The target was the DUF255 domain-containing protein from Sulfurimonas.

Target sequence: MKFLLSIVMLIATLSANFNWPSDYEAALSQAKAQKKDVYLFLGSEYCKYCEKFENEILSREDVLKKLKKKYVLIYLSRDIDDIPSHLETKPVPRHYFLNYKGEIIYTTIGYRSFEGFNELLNEVDEAKKD

Starting nanobody, numbered sequentially along the chain: QVQLVESGGGSVQAGGSLRLSCAASGNISSFFIMGWFRQAPGKEREGVAALITGDGPTYYADSVKGRFTVSLDNAKNTVYLQMNSLKPEDTALYYCAASFDFRANRPFKDEFYQYWGQGTQVTVSA

In silico complex, binder last:
Amino acid sequence: MKFLLSIVMLIATLSANFNWPSDYEAALSQAKAQKKDVYLFLGSEYCKYCEKFENEILSREDVLKKLKKKYVLIYLSRDIDDIPSHLETKPVPRHYFLNYKGEIIYTTIGYRSFEGFNELLNEVDEAKKD
Amino acid sequence: QVQLVESGGGSVQAGGSLRLSCAASGNISSFFIMGWFRQAPGKEREGVAALITGDGPTYYADSVKGRFTVSLDNAKNTVYLQMNSLKPEDTALYYCAASFDFRANRPFKDEFYQYWGQGTQVTVSA
Repeated sequence: MKFLLSIVMLIATLSANFNWPSDYEAALSQAKAQKKDVYLFLGSEYCKYCEKFENEILSREDVLKKLKKKYVLIYLSRDIDDIPSHLETKPVPRHYFLNYKGEIIYTTIGYRSFEGFNELLNEVDEAKKD
Repeated sequence: QVQLVESGGGSVQAGGSLRLSCAASGNISSFFIMGWFRQAPGKEREGVAALITGDGPTYYADSVKGRFTVSLDNAKNTVYLQMNSLKPEDTALYYCAASFDFRANRPFKDEFYQYWGQGTQVTVSA
């Protein structure tokens, strides 16, 4: 048990900020099962504004709690992950809001401050009322 | 700064064809969507055709389906509108537009397009 506790502590340190799922089909299946949409953040391993957004905004507990109410969360890196073709080759950082079928509800580019990201979430809520 | 410049407008008889061009000053593939809009005298501006860049889907107004084709040439940094079987009701000022953003239920909502050209006139005579 003490040896397992040491492993759990290492896993806990590895669960820092960017342990988001990267399996697109699994995210869609989960969204369908939970009757949620999908928030997909598209970034790059060499994108300073992506890193800034991840560290300053997506790391916040209040942001994560708000997002998880409505969305299954997924992160894809342009440099590491297979990107669905209809989402590929777009400027990063990019925010995708998808339904459970992978159809785009709303998409936009750019770093967002805390206030800017909350405004974006409100705009997406309005787009869903169409 | 992005600039969009339309060309290829003119006068044609009904049943004829025209191809509109929209040259962009920036990298056209950086946009998420590019669209063609038109405004006839005394009418509101309406969406005609739109294309999601990077081999994405296209969208057409019902009034132009089967007659108009939107396409993209990345090498020339240009989007095209091929207009076939033209009708007098296609007479309008045609605009090119682009956006980094997309709202799926509204591919033709002009408030979501960030950049606009000056327009090119198309006149179709009976």

All structures and binding outcomes here were predicted, and none were measured.

The first step was G54V, in the binder's CDR2, where glycine only grazed target S85. Checked in silico, it looked like a large upgrade and became the baseline. Valine packed against the target loop at H86, E88 and T89, and binder F32 gained contact with T89. The branched side chain probably filled space that glycine had left empty.

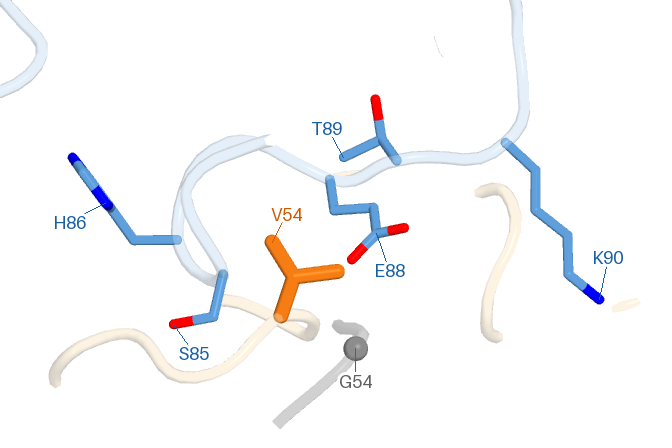
G54V beside target S85, H86, E88 and T89, with the old side chain gray, the new one orange and target residues blue. Only one of the repeated predictions is pictured each time, with dashes for its possible hydrogen bonds; some don't hold up in repeat predictions, and the text doesn't count them.

F100Y altered a CDR3 residue that packed on target P91 and I109 and hydrogen-bonded to R94 through its backbone. Relative to the baseline, it seemed to leave predicted complex formation unaffected and was not kept. Tyrosine retained the R94 bond and I109 contact, though not P91. Its hydroxyl apparently added little.

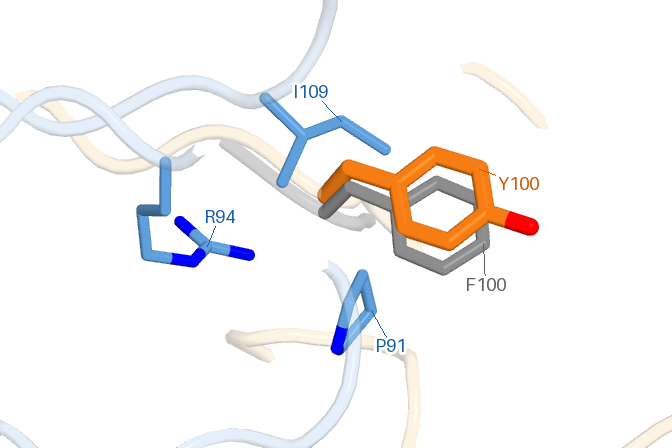
F100Y with target P91, R94 and I109.

S29G+N105L changed a CDR1 serine that brushed target K90 and a CDR3 asparagine resting on target D130. Introduced into the baseline, the pair produced a large loss in predicted binding. The variant could not be placed reliably on the target. Glycine may have loosened CDR1, or leucine may have suited the acidic neighbor poorly.

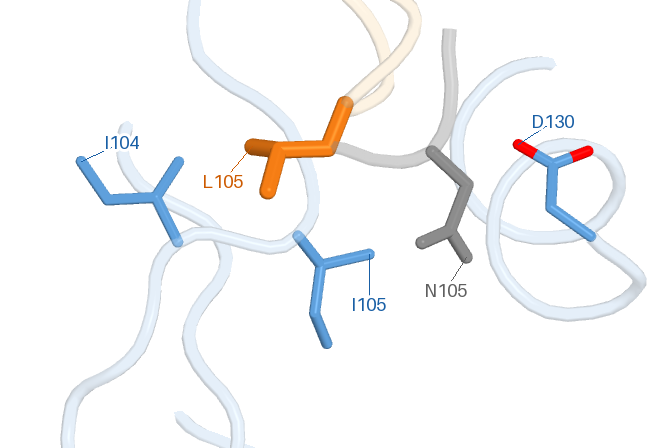
N105L, overlaid on the earlier pose, with target I104, I105 and D130.

F100Y+D101N+F108L revisited binder position 100 along with D101, which packed on and hydrogen-bonded to target T108, and F108, which had no lasting target contact. For this variant, the interface was predicted to bind better, and all three substitutions were carried forward. The contacts were essentially unchanged and did not explain the gain. Since F100Y alone had been neutral, removing the charge at 101 or reshaping CDR3 at 108 may have contributed.

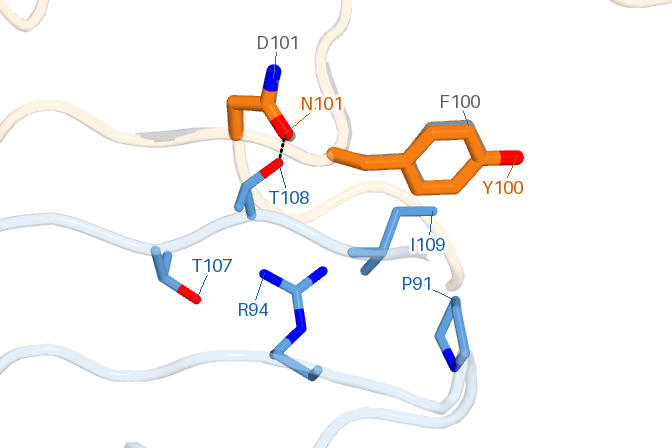
F100Y+D101N with target P91, R94, T107, T108 and I109.

In F32Y+D55Y, the original CDR1 phenylalanine lay against target T89, I104 and T107, and the CDR2 aspartate against H86. In silico, the pair looked like a large downgrade. Binder Y32 gained a hydrogen bond to the H86 backbone but lost T89, while Y55 still touched H86. The hydroxyl may have displaced a well-seated ring, although the bulk at 55 could equally have been responsible.

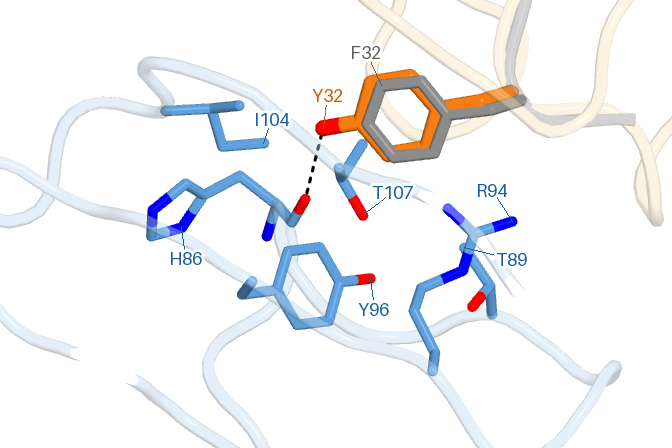
F32Y with target H86, T89, R94, Y96, I104 and T107.

F102Y added a hydroxyl to a CDR3 ring that packed on target I104, at a position paired backbone to backbone with T107. Compared with the baseline, it seemed to disfavor the modelled complex. Both interactions survived, but binder N105 and R106 no longer packed on target D130. Accommodating the hydroxyl may have shifted the loop.

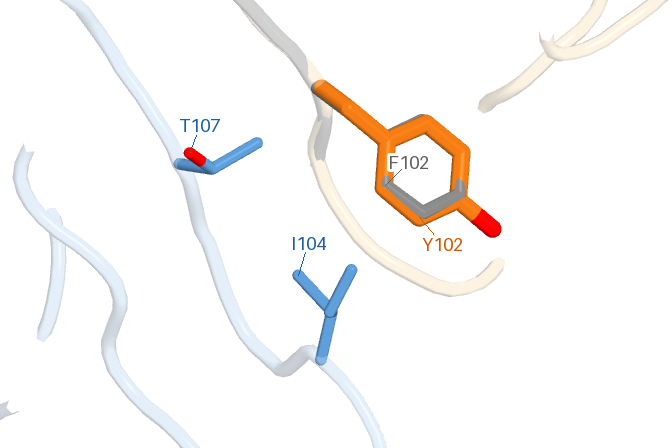
F102Y with target I104 and T107.

R103T replaced a CDR3 arginine that packed on target Y106 and A127, hydrogen-bonded to the E126 backbone and formed a salt bridge with D130. It produced a large loss in computed binding. Threonine reached only Y106, and binder A104 and R106 lost their packing on target I105 and D130, respectively. A short, neutral side chain presumably could not span from the target's strand to its helix.

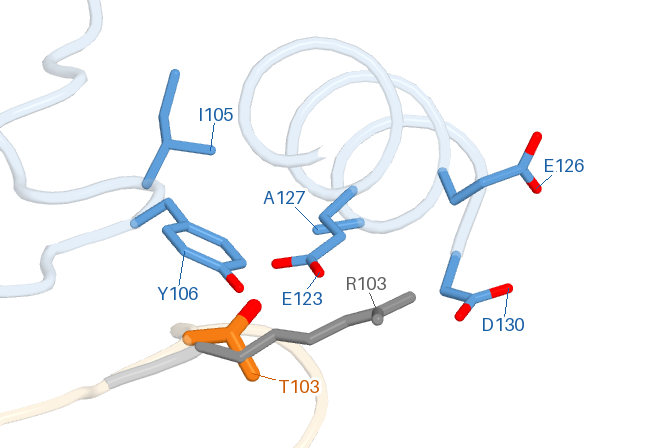
R103T with target I105, Y106, E123, E126, A127 and D130.

S30D changed a CDR1 serine resting on target P91. The variant was predicted to bind better and became the baseline. Aspartate kept the same contact. Attraction to nearby target K90 was a plausible reason, although no salt bridge appeared.

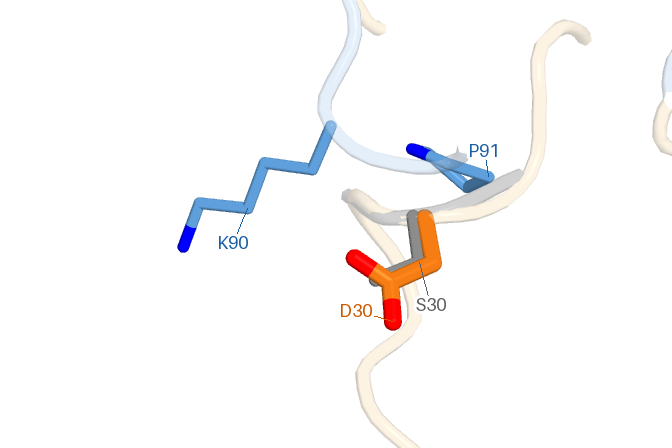
S30D with target K90 and P91.

N27D+Y100D altered a CDR1 asparagine that skimmed target K90, together with the tyrosine lying on P91 and I109. Checked computationally, it looked like a large downgrade. Binder D27 formed a salt bridge with K90, N105 gained a hydrogen bond to the target A127 backbone, and D100 kept R94 and I109. However, both D100 and D30 lost P91, and binder R106 lost its packing on D130. Putting a charge in place of a ring on nonpolar surface may have outweighed the new polar bonds.

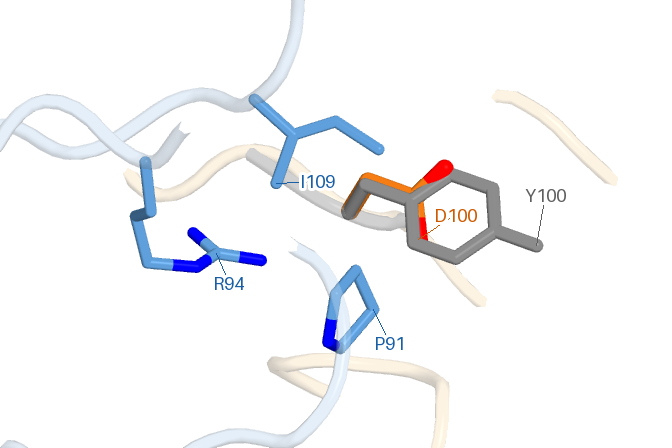
Y100D with target P91, R94 and I109.

A104R+N105F enlarged adjacent CDR3 residues: an alanine that packed on and paired backbones with target I105, and the asparagine against D130. Relative to the baseline, it seemed to strongly disfavor the predicted complex. Yet arginine kept the I105 interactions, touched target I104 and formed a salt bridge with E103, while phenylalanine stayed on D130. The contacts did not explain the loss, though crowding or an aromatic ring beside a carboxylate might have been costly.

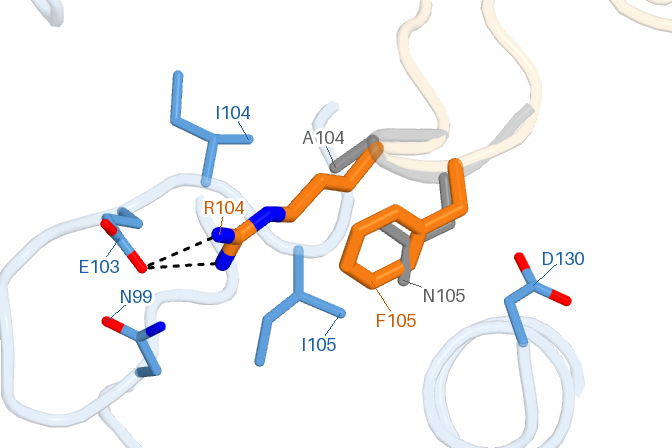
A104R+N105F with target E103, I104, I105 and D130.

F102V+N105Q changed the binder's ring on target I104 and its amide against D130. Introduced into the baseline, it produced a large drop in predicted binding. No dependable binding arrangement emerged. Valine may have been too small to cover I104, but the longer amide at 105 was not tested separately.

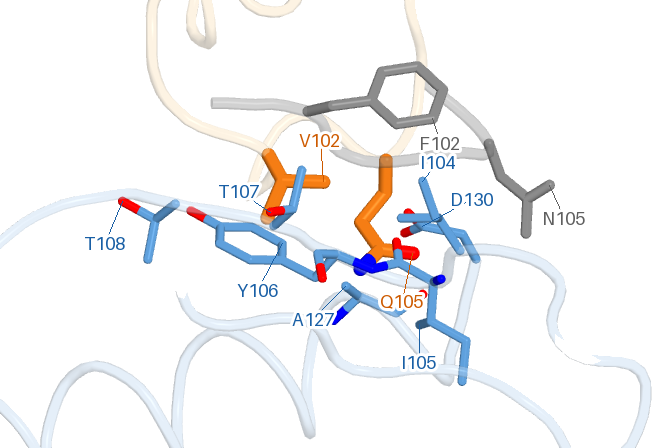
F102V+N105Q, overlaid on the earlier pose, with target I104, T107 and D130.

P57T+N101A replaced a CDR2 proline without persistent target contact and the CDR3 asparagine hydrogen-bonded to target T108. This variant's interface was predicted to bind better, and both substitutions entered the baseline. Alanine still packed on T108 without the hydrogen bond, T57 remained off the interface, and binder D55 lost target H86. That hydrogen bond was evidently dispensable here, but the contacts did not reveal which substitution helped.

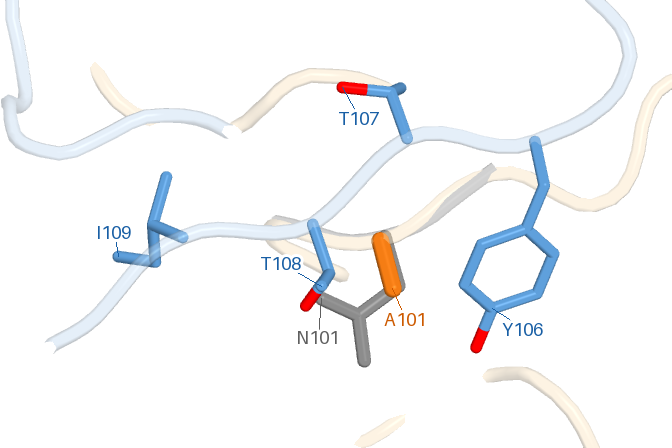
N101A with target Y106, T107, T108 and I109.

R103K exchanged the binder arginine linking target Y106, E126, A127 and D130 for another cation. In silico, it looked like a large downgrade. Lysine still packed on Y106 and A127 but lost the E126 hydrogen bond and D130 salt bridge, and binder R106 lost its packing on D130. Charge alone seemed insufficient, probably because arginine's broad guanidinium group could engage both partners at once.

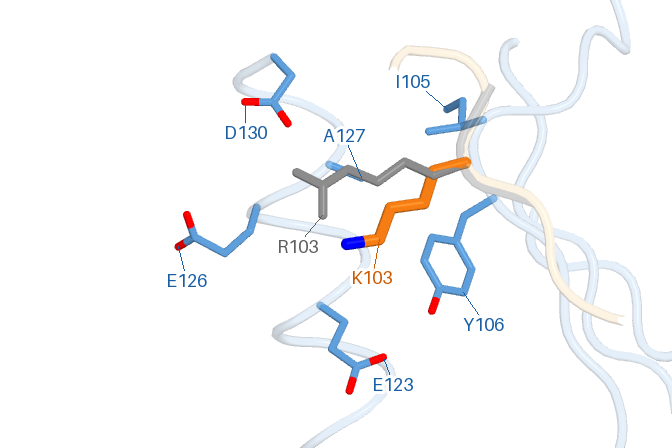
R103K with target Y106, E126, A127 and D130.

R103V+A104I put branched hydrocarbons in place of that arginine and the alanine on target I105. Against the baseline, the pair seemed to strongly disfavor modelled complex formation. Valine touched only Y106, while isoleucine preserved the I105 interactions. Binder V54 lost target E88, and R106 again lost its packing on D130. The missing arginine was a likely cause, given the earlier results at 103, leaving the isoleucine's effect unknown.

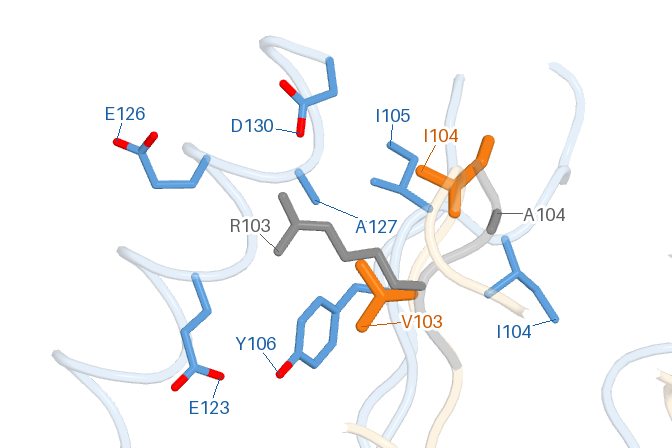
R103V+A104I with target I105, Y106, E126, A127 and D130.

V54A trimmed the binder valine seated on target H86, E88 and T89. It produced a loss in predicted binding. Alanine made only glancing contact with S85, H86 and E88. Like glycine, it appeared too small to fill the site.

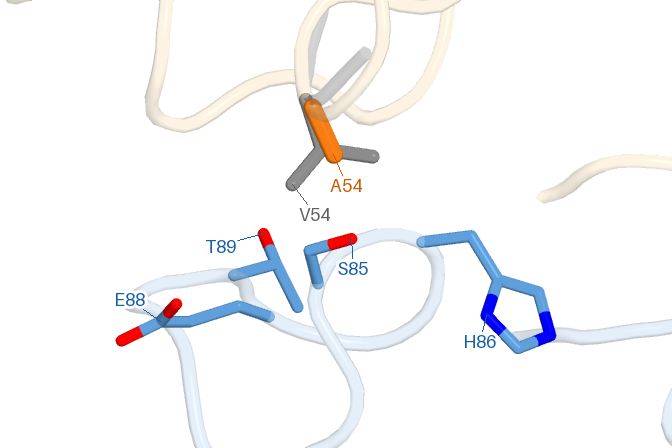
V54A with target S85, H86, E88 and T89.

V54Q+F102M changed that valine and the binder phenylalanine on target I104. The variant was predicted to bind far worse. Its placement on the target was uncertain. Both replacements were flexible chains, which may have fitted less snugly than the compact valine and rigid ring, but their effects could not be separated.

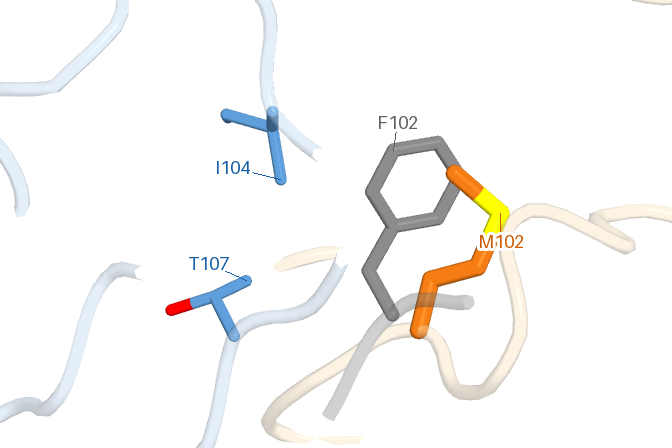
F102M, overlaid on the earlier pose, with target I104 and T107.

The best design was therefore the baseline carrying S30D+G54V+P57T+F100Y+D101A+F108L. It was predicted to bind far better than the starting nanobody, with a confidently modelled interface.

Final sequence: QVQLVESGGGSVQAGGSLRLSCAASGNISDFFIMGWFRQAPGKEREGVAALITVDGTTYYADSVKGRFTVSLDNAKNTVYLQMNSLKPEDTALYYCAASYAFRANRPLKDEFYQYWGQGTQVTVSA

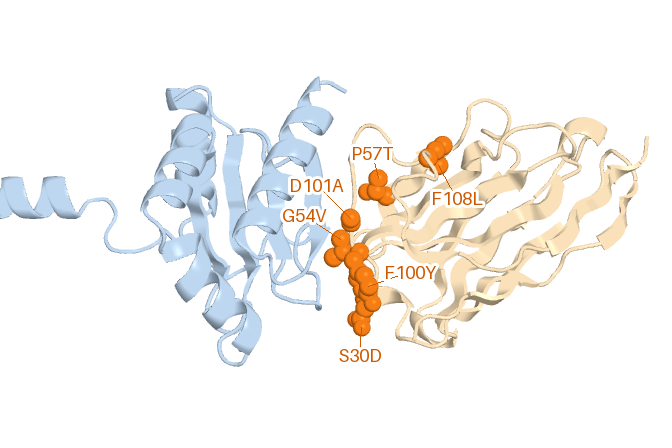
The final complex, with the target pale blue, the binder pale orange and side chains differing from the start as orange spheres.

The predictions favored a CDR3 laid along the target strand, with binder positions 102 and 104 pairing backbones with target T107 and I105. They favored phenylalanine at 102 against target I104 and, specifically, arginine at 103 to reach target E126 and D130, with binder R106 also engaging D130. On the target's loop, they favored a compact, branched valine at binder position 54 and aspartate at 30 beside target P91. Either phenylalanine or tyrosine served at binder position 100, and 101 needed no side-chain hydrogen bond.

The clearest things to avoid were replacing binder R103, even with lysine, shrinking V54 and adding a hydroxyl to F102. Evidence for keeping binder F32, A104, N105 and a ring at 100 was less direct, coming from combined substitutions. New salt bridges or hydrogen bonds were not in themselves enough to improve predicted binding.